The binder, an antibody Fv, covers a surface of bacterial DNA polymerase III subunit beta that runs from a helix bearing exposed phenylalanines, across a hydrophobic patch, to a cluster of aspartates. The structures described here are computed, and each reported effect rests on a prediction rather than a measurement.

Target sequence: MRAEIATRRDEIAELCRRHGVARLEIFGSAARGTDFDPATSDADFLVEFDPSREHMTFKELFAFENALAAALGREVDVLSDLPKNKYLLASINECREIVYEA

Starting design: VH: QVQLVQSGAEVKKPGSSVKVSCKASGYNFNSGYISWVRQAPGQGLEWMGRILPKLGWANYAQKFQGRVTITADKSTSTAYMELSSLRSEDTAVYYCARPGEGSEMYDGLDYWGQGTTVTVSS VL: QSVLTQPPSASGTPGQRVTISCSGSSSNIGVDYVNWYQQLPGTAPKLLIYDDNKRPRGVPDRFSGSKSGTSASLAISGLQSEDEADYYCAAPDSISRDMVFGGGIKLTVL

The predicted pose of the binder on its target:
């Protein structure tokens, strides 16, 4: 995990609590750290919301995504479901790392 | 300027497949979703799904799950929609579209391709 | 049946204000955003309104959106002949995870 992300774990944890996130994982170049451009690369995340919620709306997902982008000072992509594409899923599973767990 | 240019019209037989292309230019192809929307003759708009090209992550409308495959080729900045097991009710104009500035969070589709007519007849 | 319900048609005369409706449910309009599209005959749709009431660049302020409960409205003031088109509401549905469209409403300018 890139230091630009890892040094902000406490701020990310507060955002996760505020937004009802149960688990947040990072994947992709920000997790690998080898092909990440600090000036331009996005950070990619998998999110699981608190299962006691009936459902999460798109507005709530986008509000969390925006808050996370603001906290990290970069574009982010937040996936709320695991991909069905087996090659993408395999790539994620090779380098996924927990950032927050409730 | 953002442009989405789609492949030409197609005539298909029932039971076959169609693959429509959407070539993007004028923006970073990896930076946002591309959506597919269809419209049968005299009918309304119907969302089919979307893809985030950076990740190859696609989401499909429940109605098309199992028949539609949406892909992206980052090297050519081209998205594809493939619909299989075609029936006469799949006769429609198929559009690719993407959000504009400020509407990304709301999937506000501000840029549209010209549409691709697919006719399914025996 | 469309998940979002719109009347099939509406009409007005030049200079009038008309309101176009869209009815949804607590799983879409009631908890999420609404977008509006205009479609002139033979053309691709054009985004008029996003996030309930925001206009993209280039859309005149005589187009306005609003939302109350599980329903949304598009208002067109100073109606013009070029406003004759089909109008669609769209919203995400939190149960299906689909973007859903209304059935469309044909606006005739008399």
């Amino acid at each position: 995990m890139r230091a630009e992300i890892a040094t902000r774990r406490d701020e990310i944890a507060e955002l996760c609590r505020r937004h009802g996130v149960a688990r947040l994982e990072i994947f992709g170049s920000a997790a690998r750290g080898t092909d990440f451009d600090p000036a331009t690369s996005d950070a990619d995340f998998l999110v699981e919301f608190d299962p006691s919620r009936e459902h999460m709306t798109f507005k709530e997902l986008f509000a969390f995504e925006n808050a996370l982008a603001a906290a990290l000072g970069r574009e982010v992509d937040v996936l709320s479901d695991l991909p069905k594409n087996k090659y993408l899923l395999a790539s994620i599973n090779e380098c996924r790392e927990i950032v927050y767990e409730a | 300027q953002v442009q989405l240019v789609q492949s030409g019209a197609e005539v298909k037989k029932p039971g076959s497949s169609v693959k429509v292309s959407c070539k993007a230019s004028g923006y970073n192809f990896n930076s946002g979703y591309i959506s597919w929307v269809r419209q049968a003759p005299g009918q309304g708009l119907e969302w089919m799904g979307r893809i985030l090209p950076k990740l190859g992550w696609a989401n499909y409308a429940q109605k098309f799950q199992g028949r539609v495959t949406i892909t992206a080729d980052k090297s050519t900045s081209t998205a594809y929609m493939e619909l299989s097991s075609l029936r006469s009710e799949d006769t429609a104009v198929y559009y690719c579209a993407r959000p504009g500035e400020g509407s990304e969070m709301y999937d506000g589709l501000d840029y549209w391709g010209q549409g691709t007519t697919v006719t399914v007849s025996s | 049946q469309s998940v979002l319900t719109q009347p099939p048609s509406a009409s007005g005369t030049p200079g009038q204000r008309v309101t176009i409706s869209c009815s949804g449910s607590s799983s879409n309009i009631g908890v999420d955003y609404v977008n509006w599209y205009q479609q002139l005959p033979g053309t691709a749709p054009k985004l008029l309104i996003y996030d309930d009431n925001k206009r993209p660049r280039g859309v005149p302020d005589r187009f306005s959106g609003s939302k109350s409960g599980t329903s949304a409205s598009l208002a067109i003031s100073g109606l013009q002949s070029e406003d004759e088109a089909d109008y669609y509401c769209a919203a995400p549905d939190s149960i299906s995870r689909d973007m859903v469209f209304g059935g469309g409403i044909k606006l005739t300018v008399l």

Binder residues carry the prefix VH or VL and are numbered sequentially along each chain, while unprefixed residues belong to the target. At the start, CDR-L1 and CDR-L3 gather around F58 on the helix, CDR-H3 lies by F62 and N66, and CDR-H2 covers L79 and the aspartates. Each variant is built on and compared with the template, meaning the best design so far.

VL S94D loses heavily to the template on predicted affinity. The CDR-L3 serine rests against H55, and with aspartate the Fv cannot be placed reliably on the target. The cost of partly burying a charge is one possible cause.

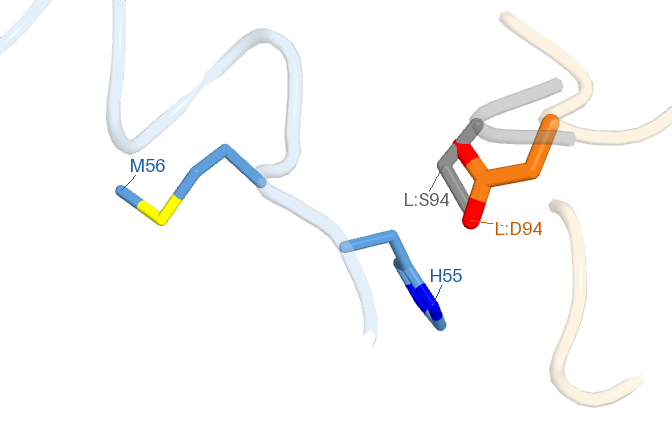
VL S94D overlaid on the template's pose, with the old side chain in gray, the new one in orange, and target H55 and M56 in blue. The close-ups each come from a single predicted structure, whose polar contacts are dashed; only those that persist from model to model count as bonds in the text.

Following VH R50Y, the Fv is expected to bind less tightly. This CDR-H2 arginine only grazes F58, and the variant has no dependable pose, so the contacts leave the loss unexplained.

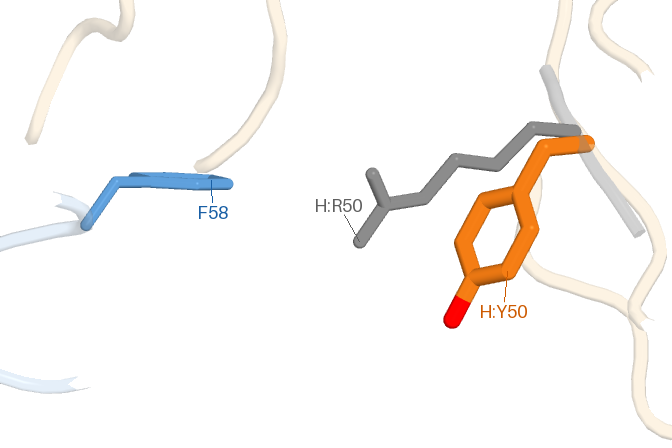
VH R50Y overlaid on the template's pose, near target F58.

The predicted outcome of VL D32E is a large gain in binding, and this variant becomes the template. Either acid at this CDR-L1 position lies against F58 and hydrogen-bonds to the backbone of F58 and K59. Glutamate also reaches T57, as VL S94 now does, although VL D51 and VL D52 give up their salt bridges to K59. Backbone amides at the start of a helix are good partners for a carboxylate, and the longer side chain may meet them more comfortably.

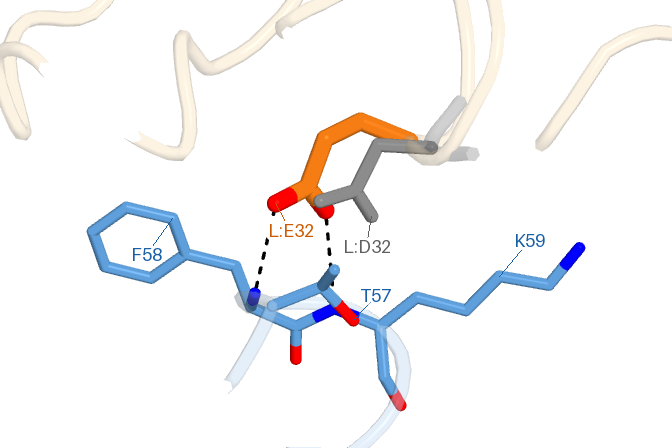
VL D32E with target T57, F58 and K59.

Relative to the template, VL E32F makes the Fv a much poorer predicted binder. No reliable complex emerges. Phenylalanine cannot accept the hydrogen bonds that glutamate takes from the F58 and K59 backbone, and added hydrophobic bulk is apparently no substitute.

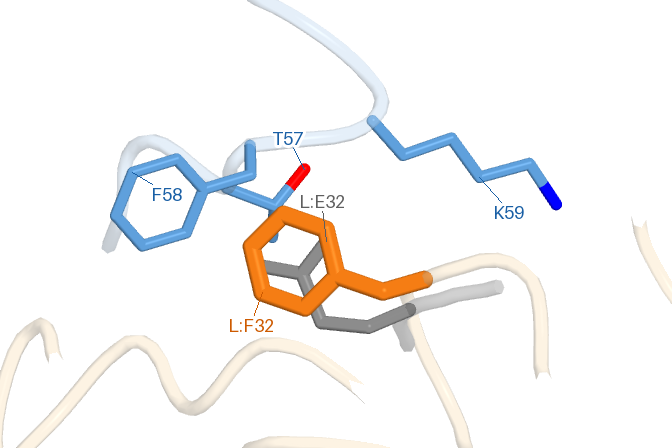
VL E32F overlaid on the template's pose, with target T57, F58 and K59.

The VL R97G variant loses on computed affinity. The CDR-L3 arginine hydrogen-bonds to the M56 backbone and leans on F58, whereas glycine hardly reaches F58. Losing the side chain probably leaves a gap and may also loosen the loop.

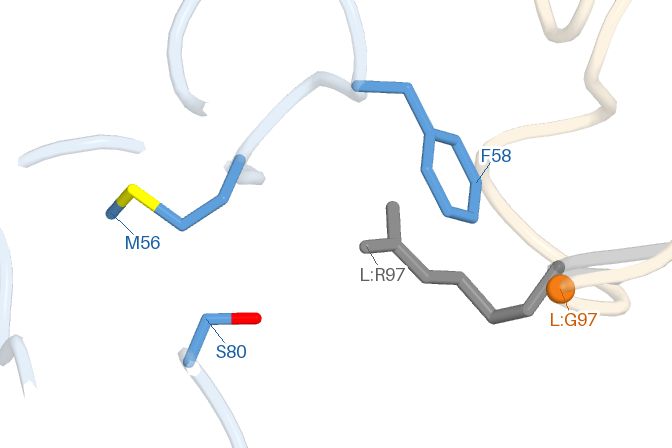
VL R97G with target M56, F58 and S80.

After VH L52Y, binding is predicted to weaken. Tyrosine keeps this CDR-H2 leucine's contact with D77 and adds a hydrogen bond to it, and VL D52 regains its salt bridge to K59. These additions do not explain a loss, though the ring may fit the space less well.

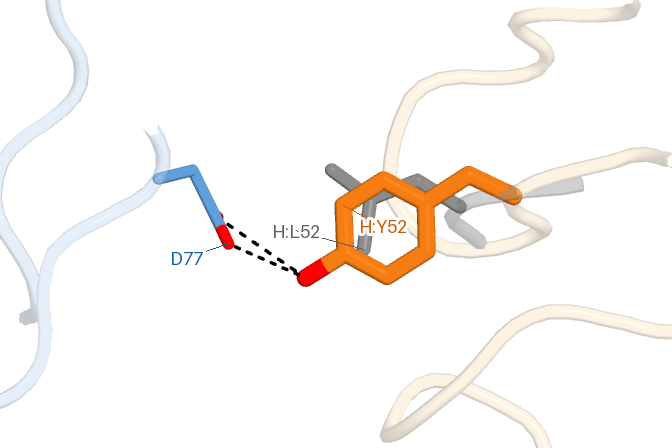
VH L52Y with target D77.

VH W57Y and VH S103N together bring a modelled gain in binding, and both enter the template. In CDR-H2, tyrosine keeps tryptophan's contacts with L79 and P83, reaches L88 and hydrogen-bonds to the D81 backbone. In CDR-H3, asparagine drops serine's hydrogen bond to N66 and finds no lasting partner. Elsewhere, VH Q65 meets K84, and VL R97 gains a hydrogen bond to S80 and a salt bridge to D81. A ring with a polar tip plausibly suits this hydrophobic patch edged by backbone, but neither substitution is tested alone.

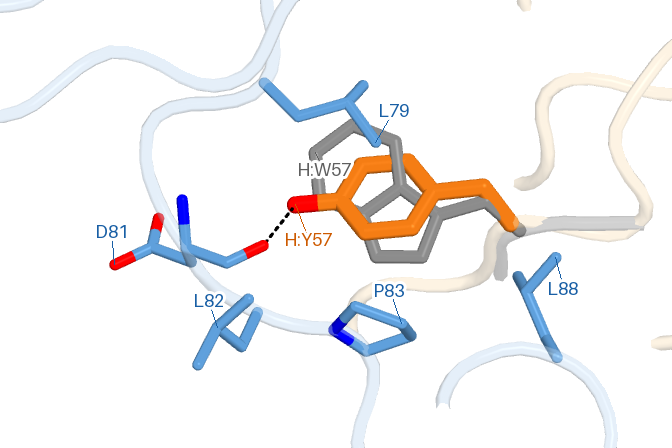
VH W57Y with target L79, D81, L82, P83 and L88.

VL E32K makes the Fv a far poorer binder in the prediction, with no trustworthy pose. Lysine puts a positive charge where glutamate accepts hydrogen bonds from the helix backbone, and close to K59, so both charge and bonding are probably mismatched.

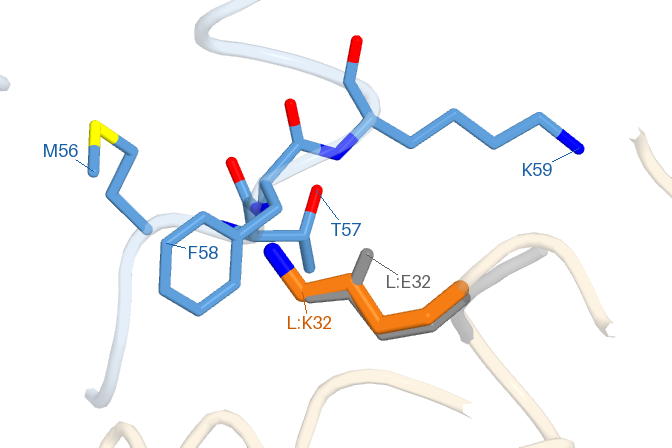
VL E32K overlaid on the template's pose, with target M56, T57, F58 and K59.

Against the template, VL P92L wins on predicted affinity and is carried forward. The CDR-L3 proline touches only F58, while leucine spans F58 and F62. VH Y106 now lies against N66 and hydrogen-bonds to it, while packing lapses between VH M105 and F62, VH Q65 and K84, and VL I95 and H55. Fuller coverage of the helix's aromatic face likely outweighs those losses.

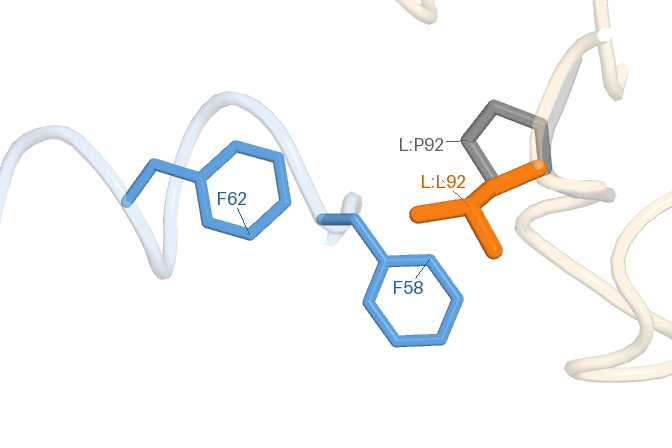
VL P92L with target F58 and F62.

Following VH L55F, the Fv is expected to hold the target less tightly. The CDR-H2 leucine sits on F27 and L79, and phenylalanine extends to D44, D77 and L88 as well. However, VH L52 loses its packing against D77, VH K54 against D42 and VH Y57 against L88, which suggests that the ring crowds out its neighbours.

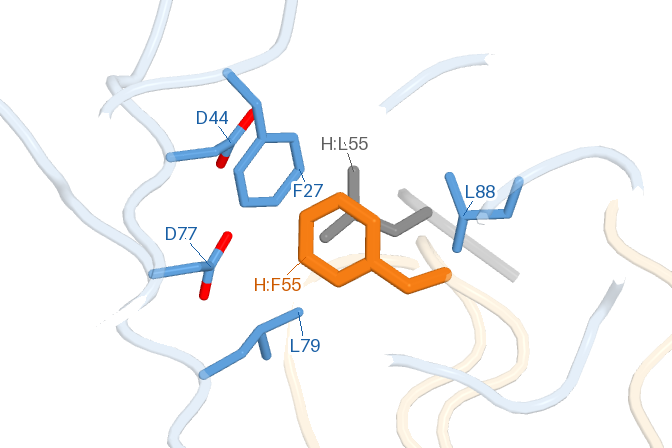
VH L55F with target F27, D44, D77, L79 and L88.

The computed outcome of VH E104T with VL L92V is a loss of binding. Neither residue at VH 104, in CDR-H3, keeps a stable hold on the target. The shorter valine retains F58 but misses F62, which VL Y33 also leaves. VH Y106 trades N66 for F58, and VH M105 returns to F62. Valine's reduced reach is the likelier cause, though the pairing prevents a firm assignment.

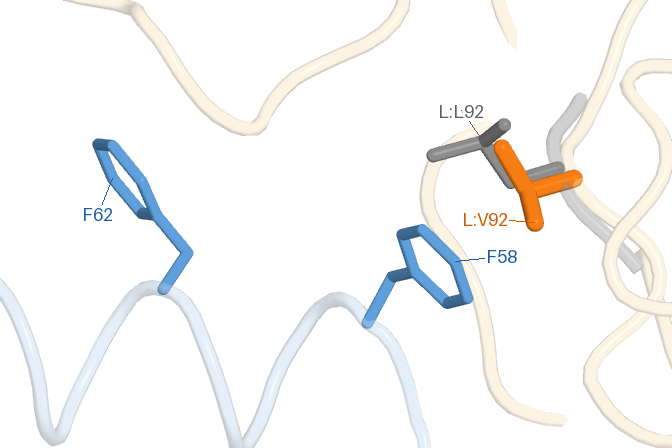
VL L92V with target F58 and F62.

Combining VH Y57D with VL V31E gives a poorer predicted binder. Aspartate keeps only P83, giving up L79, L88 and the bond to the D81 backbone. In CDR-L1, glutamate preserves valine's contact with T57 and hydrogen-bonds to H55, which VL S94 and VL I95 also engage. These gains may fail to repay the uncovered hydrophobic patch, but the effects of the substitutions cannot be separated.

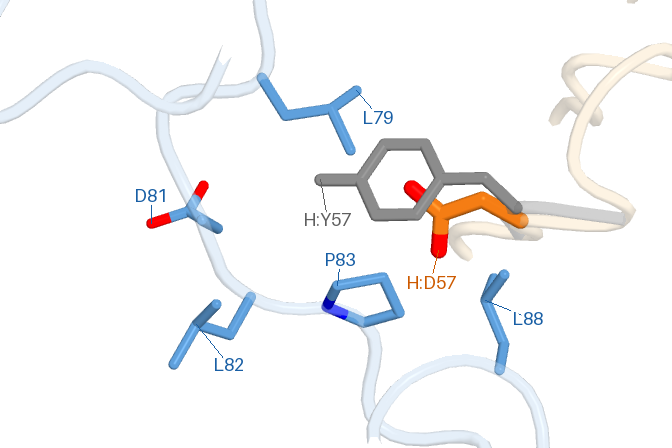
VH Y57D with target L79, D81, L82, P83 and L88.

The variant with VH Y57F and VL D93R loses by a wide margin on modelled affinity. Its placement on the target is uncertain. Phenylalanine lacks the hydroxyl that can bond to the D81 backbone, and arginine reverses the charge of a CDR-L3 residue that only brushes F58. Either change, or both, could be responsible.

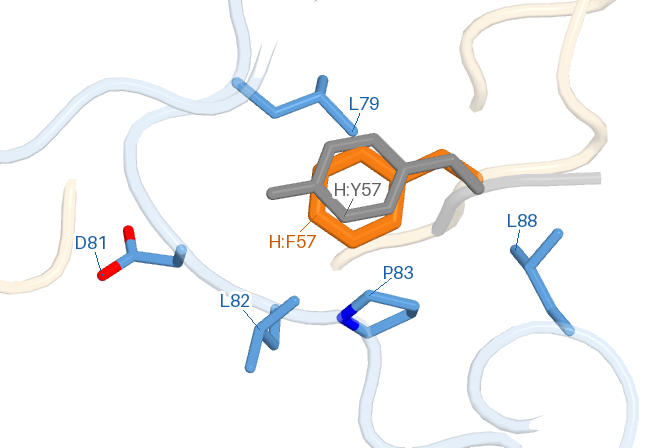
VH Y57F overlaid on the template's pose, with target L79, D81, L82, P83 and L88.

With VH L52F, the Fv is predicted to bind less tightly. Phenylalanine touches D77 as leucine does, but VH K54 no longer lies against D42. Taken with the tyrosine result, this suggests that the position accommodates aromatic rings poorly.

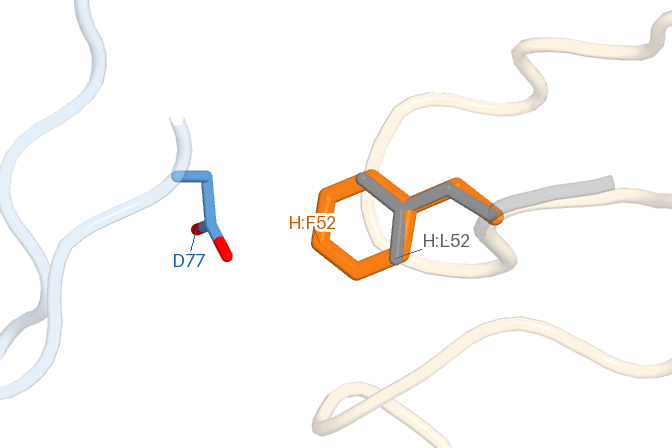
VH L52F with target D77.

VL R97Y results in a predicted loss of binding. Tyrosine keeps F58 and the M56 backbone bond and adds T57 and L61, but gives up arginine's links to H55, S80 and D81. VH Y57 loses its bond to D81, and VH Y106 moves from N66 to F58, while VL S94 and VL I95 take up H55. The new contacts seem unable to replace the polar network around D81.

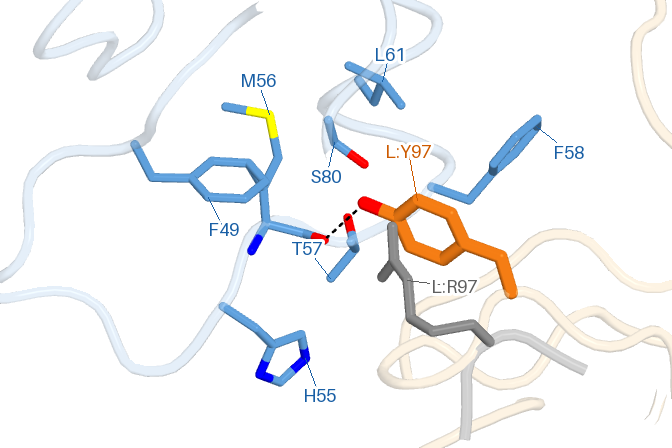
VL R97Y with target F49, H55, M56, T57, F58, L61 and S80.

Relative to the template, VL R97T is computed to be a poorer binder. Of arginine's partners, threonine retains only F58. VH Y106 also parts from N66, and VL Y33 from F62. A short, neutral side chain apparently cannot bridge the M56 and D81 loops.

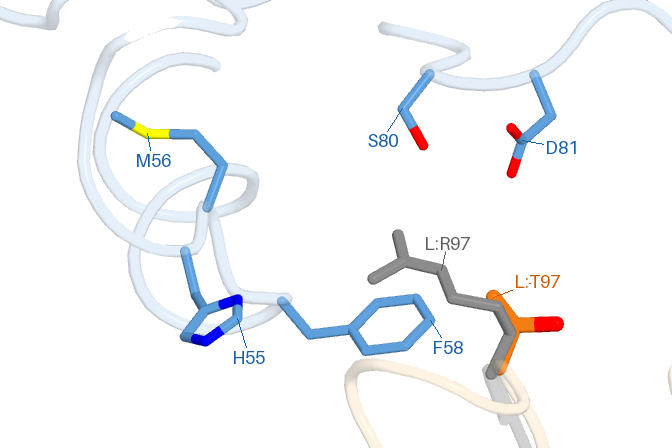
VL R97T with target H55, M56, F58, S80 and D81.

VL I95M roughly ties on predicted affinity, so the template keeps isoleucine. That CDR-L3 residue just skims H55, and methionine makes no persistent contact, consistent with a position at the rim of the interface.

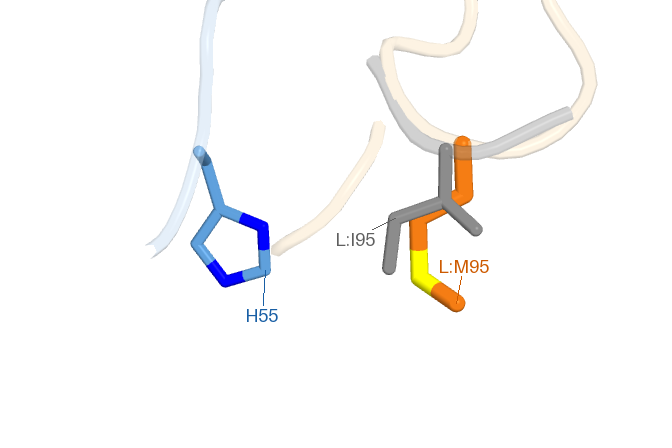
VL I95M with target H55.

Following VH G56A, weaker binding is expected. Glycine and alanine alike make only marginal contact with L88, yet VH Y106 loses N66 and VL Y33 loses F62. The local contacts do not explain this, although the methyl group might alter the CDR-H2 turn and shift how the Fv sits.

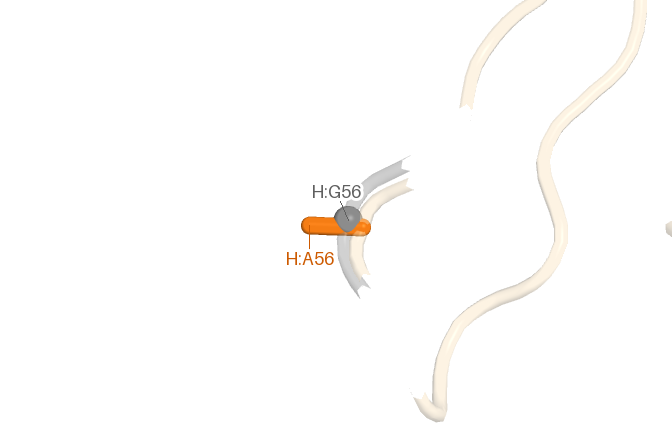
VH G56A, with no target residue near enough to be drawn.

The best design overall carries VH W57Y, VH S103N, VL D32E and VL P92L. Its interface is modelled with confidence, and its predicted binding is far better than that of the starting design.

Final design: VH: QVQLVQSGAEVKKPGSSVKVSCKASGYNFNSGYISWVRQAPGQGLEWMGRILPKLGYANYAQKFQGRVTITADKSTSTAYMELSSLRSEDTAVYYCARPGEGNEMYDGLDYWGQGTTVTVSS VL: QSVLTQPPSASGTPGQRVTISCSGSSSNIGVEYVNWYQQLPGTAPKLLIYDDNKRPRGVPDRFSGSKSGTSASLAISGLQSEDEADYYCAALDSISRDMVFGGGIKLTVL

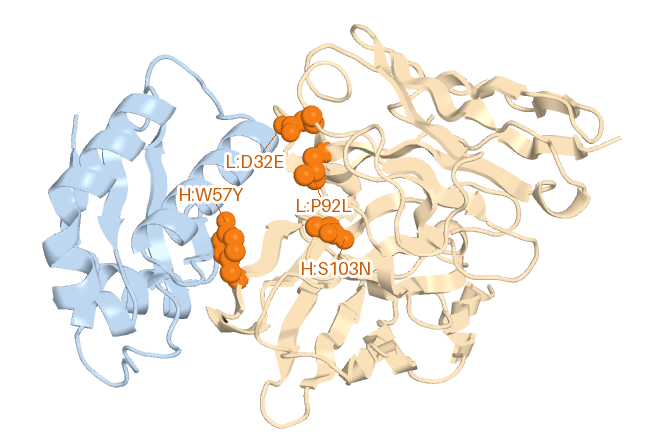
The final complex, with the target in pale blue, the binder in pale orange, and side chains that differ from the start as orange spheres.

On the target's helix, the predictions favor glutamate at VL 32 to accept hydrogen bonds from the F58 and K59 backbone, and an aliphatic side chain with leucine's reach at VL 92 to cover F58 and F62. They favor arginine at VL 97, which links the M56 backbone to S80 and D81. Tyrosine at VH 57 appears to suit L79, P83, L88 and the D81 backbone, though that evidence comes from paired substitutions. The best design also sets VH K54 against D42, D44 and D77, VH Y106 against F62 and N66, and VL Y33 against K59 and F62, but no variant tests these positions.

The predictions disfavor phenylalanine or lysine at VL 32, aspartate at VL 94, tyrosine at VH 50, alanine in place of VH G56, and aromatic rings in place of VH L52 or VH L55. At those leucines, a modest side chain that leaves room for its neighbours fares better than a larger one, even when the larger one adds contacts.